How does a small protein hold on to a surface that mixes exposed strand backbone, greasy side chains and charged groups? Backbone needs hydrogen-bond partners, hydrocarbon needs cover, and any polar group taken out of water needs compensation. Our target, a TNase-like domain-containing protein, presents all of these close together.

Here is the target: MYTYNAQIVDVYDGDTVTAIVDLGFHVQIEIKLRLLGINTPEINSTDSAKAKMARDYLRKLTLNQKVEIQTFKDKAEKYGRYLAIIYIKDQYGNKENVNQMMLNSGYAKEYL

And here is the starting minibinder, 91 residues long: GKKRIIRIRIDNDDDMVEDFEELKDDGDGLYLKEKLEELAEATEFDEEEEEEFEEIFEELDEILEEKKDKDERAEAIKKILKRFFQLLLKI

The two are predicted to dock like this:
Amino acid sequence: MYTYNAQIVDVYDGDTVTAIVDLGFHVQIEIKLRLLGINTPEINSTDSAKAKMARDYLRKLTLNQKVEIQTFKDKAEKYGRYLAIIYIKDQYGNKENVNQMMLNSGYAKEYL
Amino acid sequence: GKKRIIRIRIDNDDDMVEDFEELKDDGDGLYLKEKLEELAEATEFDEEEEEEFEEIFEELDEILEEKKDKDERAEAIKKILKRFFQLLLKI
């Protein structure tokens, strides 16, 4: 199980980001990732205010930040969405799980 | 130079890589292959995954050697890259 260094370059909503993933050897990929295990309201829904609060919180944690990610296959069997857990570091260098922070904040709900 | 950063965009709709027009020449294809080999060698895979990487590299060799039309070559390489990075990233 591997983690990758990445930089979050866009946060579309509270559960979807775009990352530049550094794979080493002068190779990078740009990939749209959904946060594993969580769901937030859609930006263009009737609940847009809550959706924007979730997005803004995720932006605060991750946008333009260097992060670590862990990638997963979409278990839903339809088409493959690219899923990730995002880790940021606190001031002591400890990893903090952003997906869990989104749940703890109340902006996201568990999604299986 | 040989120190270029290769950037590849992967999404669900279309695997258009904005920098891929530079991969139509033989030199760029060989540089790409070198980087993919380094990535595959740096990661541990099970036997089935290693076999799939071998198939990917065989197909890439055929694409680079056949000297297809530049647009057809770029499209074939994009499909190979999607397979490669899905396998590498376990996605």
């Amino acid at each position: 199980m591997y983690t990758y260094n990445a930089q979050i370059v866009d946060v579309y909503d509270g559960d979807t980001v775009t990352a530049i993933v550094d794979l080493g050897f002068h190779v990078q990929i740009e990939i749209k990732l959904r946060l594993l295990g969580i769901n937030t309201p859609e930006i263009n829904s009737t609940d847009s205010a809550k959706a924007k609060m979730a997005r803004d919180y995720l932006r605060k944690l991750t946008l333009n930040q260097k992060v670590e990610i862990q990638t997963f296959k979409d278990k839903a069997e339809k088409y493959g969405r690219y899923l990730a857990i995002i880790y940021i570091k606190d001031q002591y260098g400890n990893k903090e799980n952003v997906n869990q922070m989104m749940l703890n904040s109340g902006y996201a709900k568990e999604y299986l | 130079g040989k120190k270029r950063i290769i950037r590849i965009r992967i999404d669900n709709d279309d695997d258009m890589v904005e920098d891929f027009e530079e991969l139509k020449d033989d030199g760029d294809g060989l540089y790409l292959k070198e980087k993919l080999e380094e990535l595959a060698e740096a990661t541990e895979f099970d036997e089935e995954e290693e076999e799939e990487f071998e198939e990917i590299f065989e197909e890439l060799d055929e694409i680079l050697e056949e000297k297809k039309d530049k647009d057809e070559r770029a499209e074939a390489i994009k499909k190979i890259l999607k397979r490669f990075f899905q396998l590498l990233l376990k996605i």

The binder's first strand pairs with the target's backbone at H26, Q28 and E30. Its first and third helices cover the target's L23, F25, V27 and I29, while its loops reach the target's Y2 and the region around K73. All the structures and effects you will hear about come from computation, and none from experiment. Each design is compared with the template, meaning the best sequence so far.

We begin with R9Y+I10V in the binder's first strand. R9 rests against the target's E30, and I10 pairs with the E30 backbone while touching I29 and Y82. The modelled interface deteriorates sharply, and no reliable placement of the binder emerges. Losing a positive charge beside glutamate could matter, as could shortening the isoleucine, but we cannot separate the two.

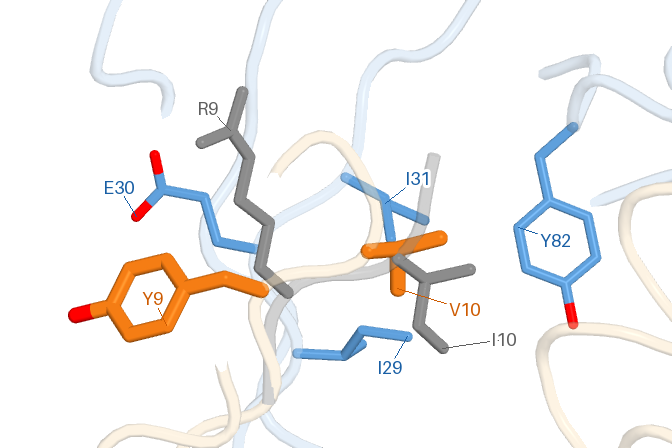
R9Y+I10V near the target's I29, E30, I31 and Y82, with old side chains in gray, new ones in orange and target residues in blue. The close-ups each come from a single predicted structure, whose polar contacts are dashed; the text counts only contacts that most of the models share.

Now take I10Q+Q86D, which changes the same isoleucine along with Q86, a third-helix residue hydrogen-bonded to the target's Y82. The pair is predicted to boost binding and becomes the template. Q10 keeps the pairing with E30, touches I31 and hydrogen-bonds to the target's K32 backbone, while D86 retains the bond to Y82. The binder's M16 also settles against the target's I29 and I31. Glutamine's reach and amide plausibly suit the strand edge, though aspartate may share the credit.

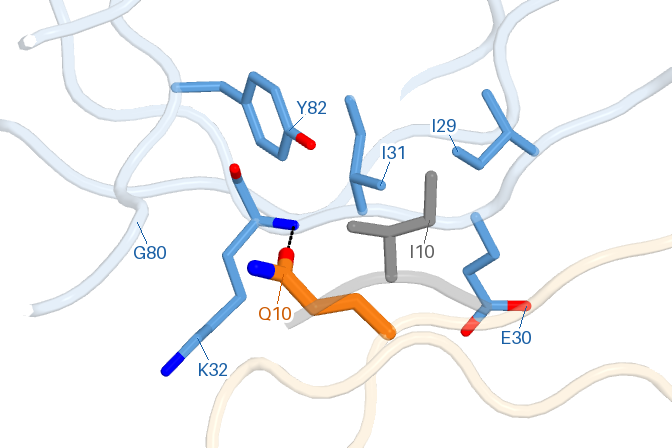
I10Q with the target's I29, E30, I31, K32, G80 and Y82.

Next comes R4M+D14K+F85Y+K90P. The binder's R4 grazes the target's H26, D14 forms a salt bridge with K32, F85 lies on L23 and I29, and K90 sits against K73. Predicted binding is greatly diminished, and the complex cannot be modelled with confidence. Possible causes include a lysine facing a lysine, a hydroxyl on a greasy patch and a proline restricting the tail.

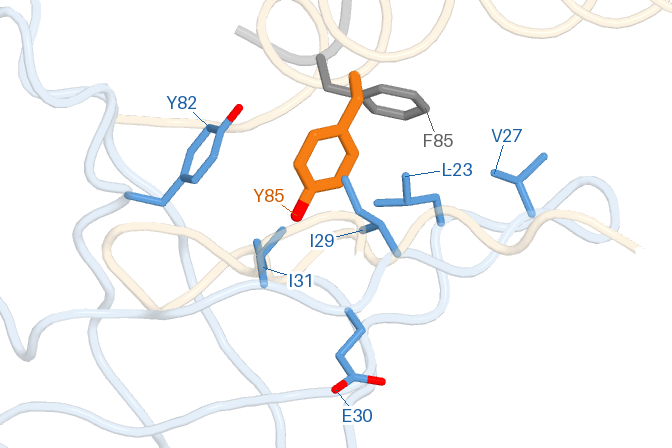
F85Y, laid onto the earlier design's pose, among the target's L23, V27, I29 and Y82.

In I8H+L39D, the binder's I8 pairs with the target's Q28 and E30 and touches I29, while L39 in the first helix covers L23, F25 and V27. The modelled interface deteriorates badly, leaving no trustworthy arrangement. Both replacements put polar groups against hydrocarbon, and burying aspartate's charge would probably be especially costly.

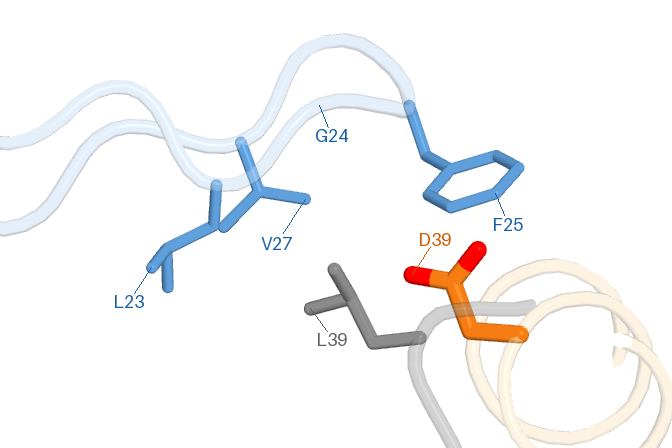
L39D, laid onto the earlier design's pose, beside the target's L23, F25 and V27.

What about K35N? This first-helix lysine leans on the target's V27. Predicted binding is essentially unchanged, so the template stays. Asparagine only brushes the target's F25, H26 and V27, but the binder's L36 and F85 now contact V27, perhaps making up for the shorter side chain.

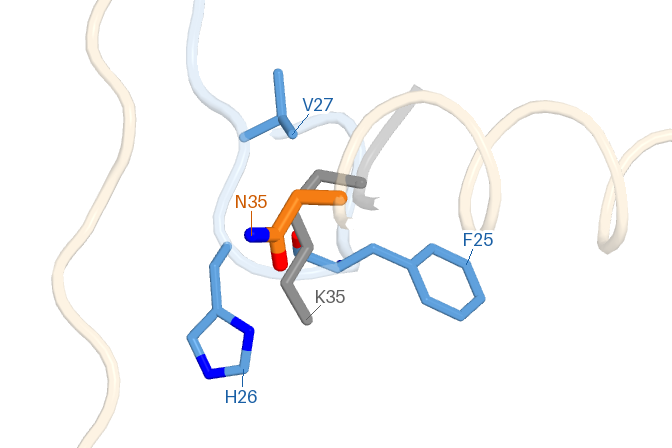
K35N beside the target's F25, H26 and V27.

We move to the third helix for F85M+L89F. F85 contacts the target's L23 and I29, and L89 touches Y4 and Y82, with a backbone hydrogen bond to T71. This design is predicted to diminish binding. M85 keeps the same partners, and F89 spreads onto the target's L23, I29 and I31 but loses the T71 bond. Touching more residues need not mean fitting them better.

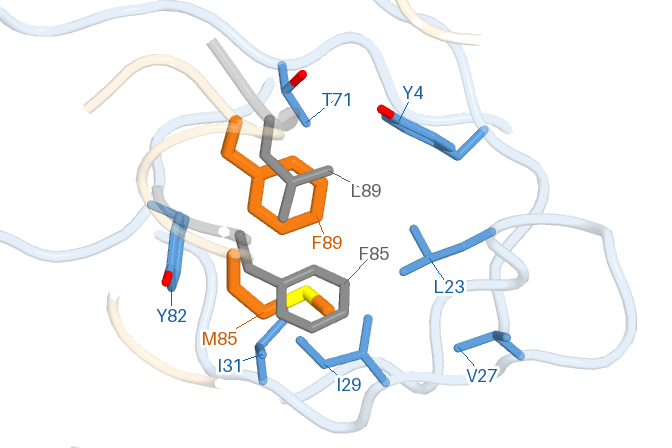
F85M+L89F with the target's Y4, L23, V27, I29, I31, T71 and Y82.

I5N alters the loop just before the binder's first strand, where isoleucine lies against the target's H26 and Q28. The modelled interface deteriorates severely, to the point that the binder has no dependable position. Here a lone replacement is responsible. Although both neighbours are polar, their ring face and methylene groups may want a nonpolar cover that steadies the start of the strand pairing.

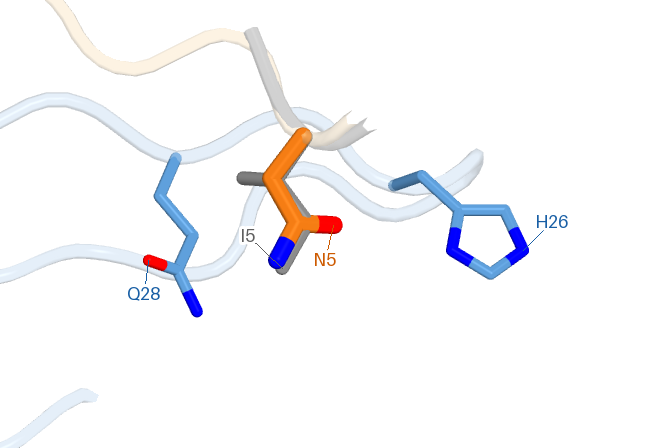
I5N next to the target's H26 and Q28.

T43H sits in the loop after the first helix, where threonine touches the target's Y2. The modelled interface improves, and we take this as the template. Histidine keeps Y2 and reaches the target's Y4, both packing against it and forming a hydrogen bond. A flat ring with polar nitrogens seems well matched to these tyrosines.

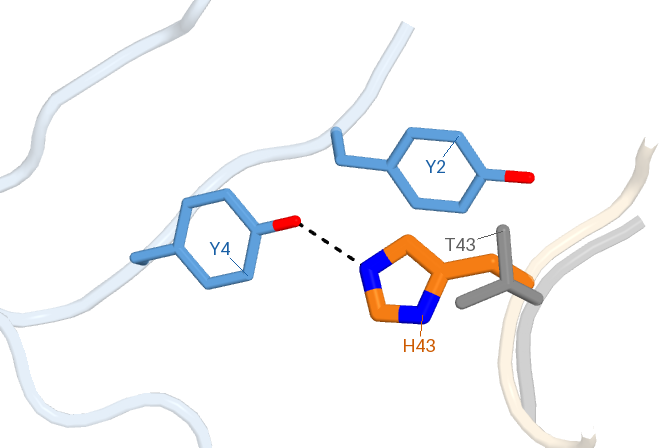
T43H with the target's Y2 and Y4.

Consider I8N+M16T+F85M+K90E. The binder's I8, M16 and F85 all touch the target's I29, with M16 also on Y82 and F85 on L23, while K90 pairs with the K73 backbone. Predicted binding falls steeply, and no convincing complex is found. Thinning the nonpolar cover of I29 from several sides is a reasonable suspect, though no single replacement can be blamed.

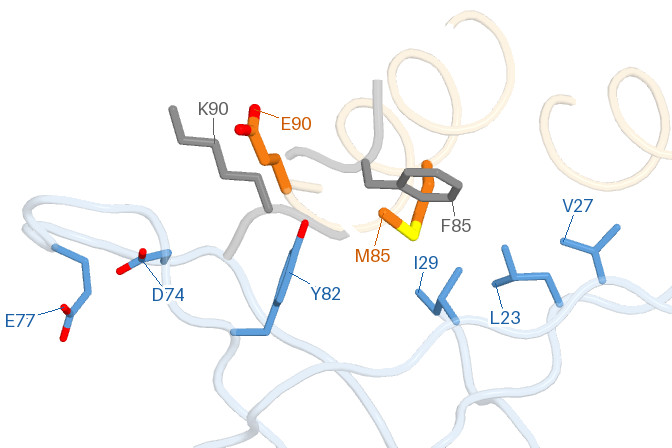
F85M+K90E with the target's L23, V27, I29, D74, E77 and Y82.

Then we have R7S+L39N+H43F+I91W. R7 skims the target's Q28, L39 covers L23, F25 and V27, and H43 engages Y2 and Y4. The terminal I91 touches the target's K73 and pairs with the backbone of D74 and K75. Again the modelled interface deteriorates drastically, with the binder's placement left uncertain. Asparagine makes a greasy contact polar, phenylalanine cannot supply histidine's hydrogen bond, and tryptophan adds bulk. Any of these might contribute.

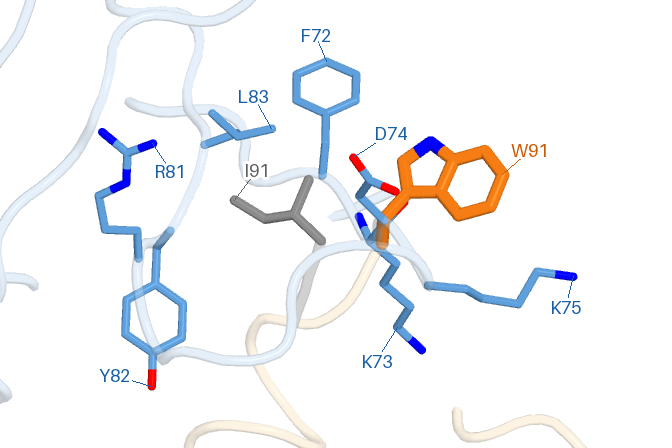
I91W, laid onto the earlier design's pose, near the target's F72, K73, D74, K75, R81 and Y82.

Q10D+E38K changes the glutamine that bonds to the target's K32 backbone and a first-helix glutamate resting on F25. Binding is predicted to diminish. K38 still rests on F25. D10 keeps the strand pairing but trades the K32 bond for one to the target's Y82, which loses its contact with the binder's M16. The shorter acid, unable to donate a side-chain hydrogen bond, may be a poor stand-in for glutamine, although the lysine could also matter.

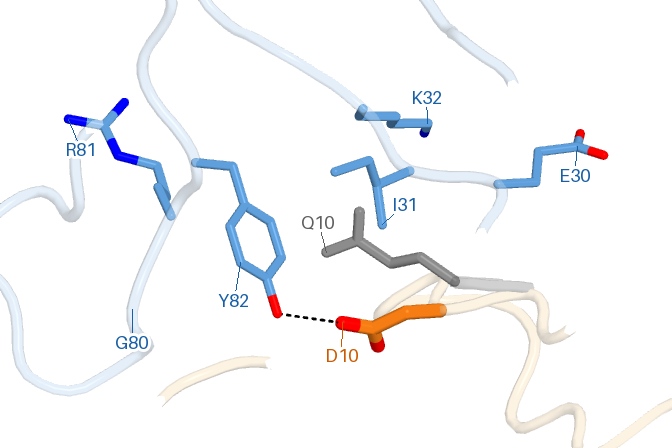
Q10D with the target's E30, I31, K32, R81 and Y82.

Near the binder's N-terminus, K3N replaces a lysine with no lasting target contact. The modelled interface holds level, and we keep the template. Asparagine just grazes the target's H26, as you might expect on the fringe of the site.

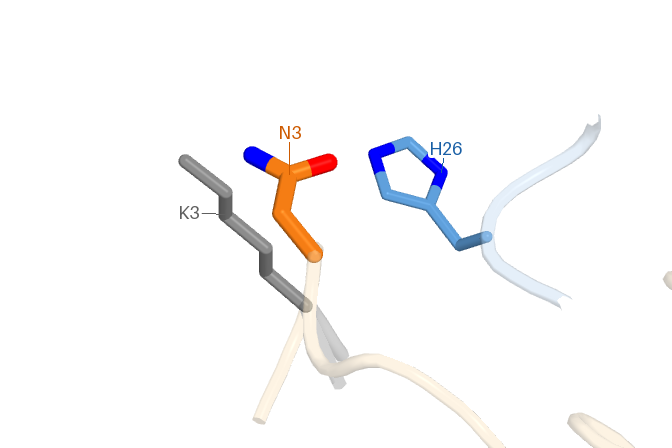
K3N near the target's H26.

Now look at R7L+K35N+E44V+K90G. R7 lightly touches the target's Q28, K35 lies on F25 and V27, and E44 and K90 use their backbones to bond to Y2 and K73, respectively. Together these replacements are predicted to boost binding, giving us a new template. L7 packs against the target's Q28, N35 against H26, and V44 keeps the Y2 bond. G90 pairs with the target's D74, while the binder's L87 takes up K73. Better cover of Q28 and a more flexible tail are both plausible explanations. K35N was neutral alone, and the others are not isolated.

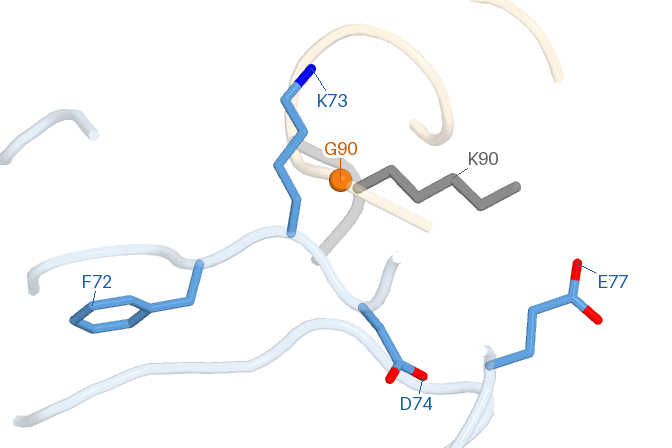
K90G with the target's F72, K73, D74 and E77.

L39I exchanges the leucine over the target's L23, F25 and V27 for its isomer. Predicted binding stays about the same, and the template keeps leucine. Isoleucine reaches the same partners, though the binder's L36 and F85 lose touch with V27. Set beside the designs carrying aspartate or asparagine here, this suggests that nonpolar character matters more than exact branching.

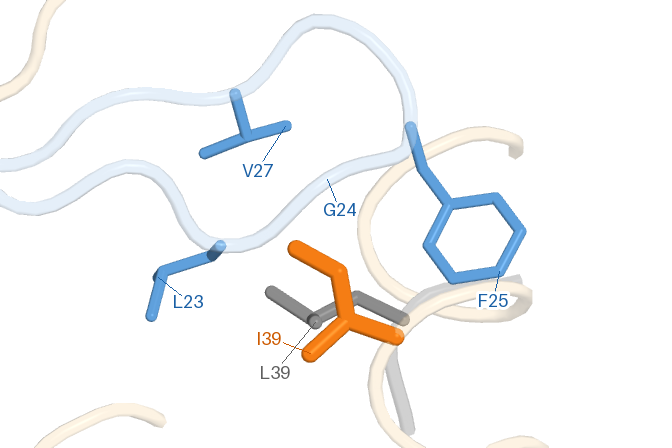
L39I beside the target's L23, F25 and V27.

With D14Q+L89M, we change the aspartate salt-bridged to the target's K32 and the leucine touching Y4 and Y82. The modelled interface deteriorates markedly. Q14 loses the bridge and merely brushes the target's Y79. M89 leaves Y4 for L23 and T71 while keeping Y82, and the binder's L87 loses its bond to K73. The missing charge pair, the shifted packing or both may be responsible.

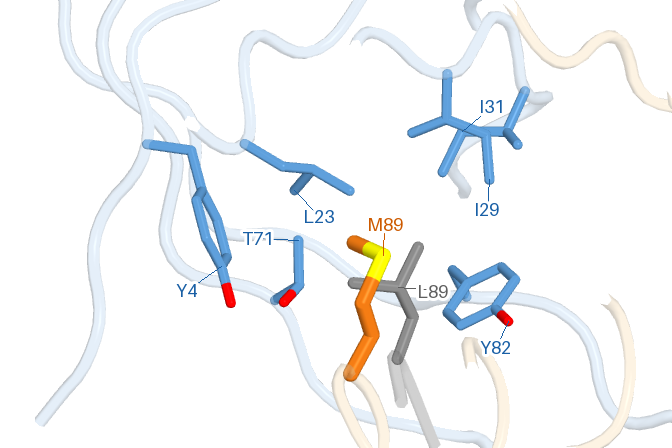
L89M with the target's Y4, L23, I29, I31, T71 and Y82.

R4K swaps one positive side chain for another at a binder position in glancing contact with the target's H26. There is no appreciable change in predicted binding, and the template stands. Lysine makes the same faint contact, so arginine's particular shape seems to matter little.

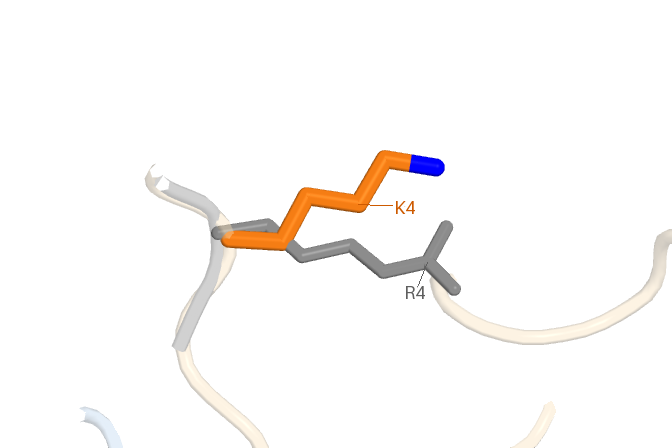
R4K, with no target residue close enough to be drawn.

In Y31H+H43K, the binder's Y31 in the first helix brushes the target's H26, and H43 touches Y2 and hydrogen-bonds to Y4. The pair is predicted to diminish binding greatly. H31 makes no steady contact, yet K43 preserves both of histidine's interactions. Elsewhere, the binder's L36 and F85 leave the target's V27, and its E49 loses a salt bridge to K73. The local contacts do not explain so large a drop, but a hydrogen bond to Y4 is evidently no guarantee.

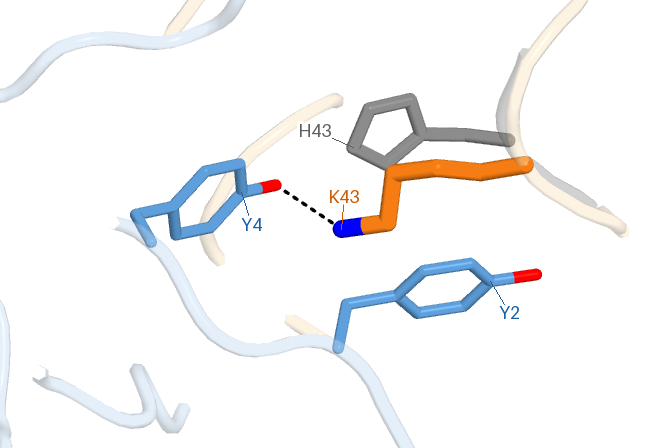
H43K with the target's Y2 and Y4.

Take N12S+F85W+L89F+G90N. The binder's N12 has no steady partner, F85 covers the target's L23, V27 and I29, L89 touches Y4 and Y82, and G90 pairs with D74. The modelled interface deteriorates heavily. S12 remains unengaged, W85 keeps only I29, and F89 again spreads across the hydrophobic patch. N90 touches the target's K73 but gives up the D74 pairing, and the salt bridges from the binder's D14 and E49 disappear. Larger rings may be displacing the helix and tail, though the loss of glycine could contribute too.

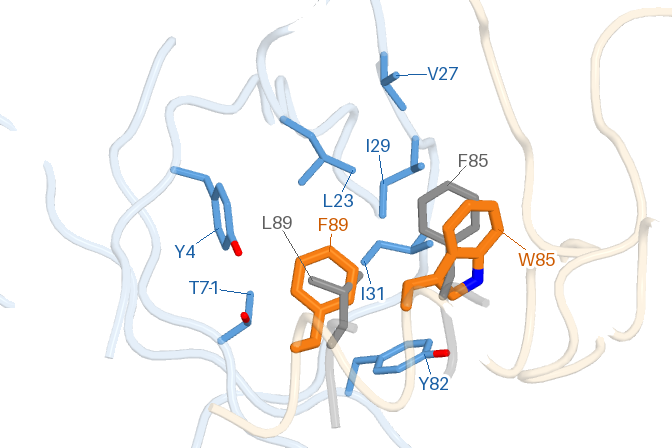
F85W+L89F with the target's Y4, L23, V27, I29, I31, T71 and Y82.

The best design therefore carries R7L+Q10 in its first strand, with the full set of replacements from the start being R7L+I10Q+K35N+T43H+E44V+Q86D+K90G. Its interface is modelled with confidence, and it is predicted to bind far better than the starting binder.

Here is its sequence: GKKRIILIRQDNDDDMVEDFEELKDDGDGLYLKENLEELAEAHVFDEEEEEEFEEIFEELDEILEEKKDKDERAEAIKKILKRFFDLLLGI

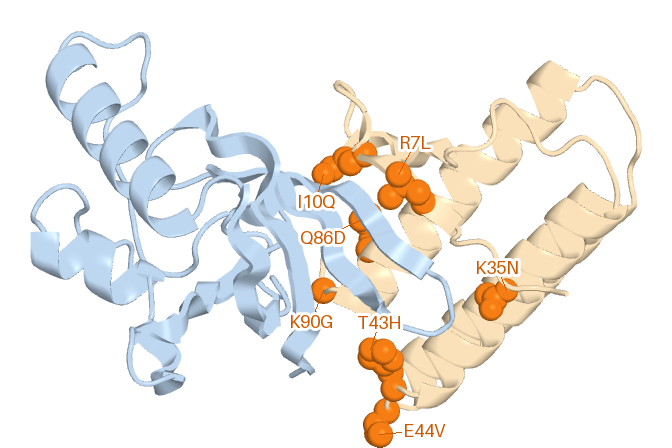
The whole final complex, with the target in pale blue, the binder in pale orange and side chains that differ from the start as orange spheres.

So what does this target want? The predictions favor a strand paired with the target's H26, Q28 and E30, with nonpolar side chains at binder positions 5 and 8, leucine at 7, arginine at 9 facing E30, and glutamine at 10 reaching the K32 backbone. They favor a close hydrophobic cover over the target's L23, F25, V27 and I29, supplied by M16, leucine or isoleucine at 39, and F85. Around that core, they favor binder H43 and L89 at the target's tyrosines, D86 bonded to Y82, D14 and E49 opposite K32 and K73, and glycine at 90 pairing with D74.

Binder positions 3, 4 and 35 tolerate the replacements tried. The predictions argue against asparagine at 5 and, less directly because those replacements came in groups, against polar residues at 8 or 39, removing the charge at 14, and bulkier rings at 85 or 89.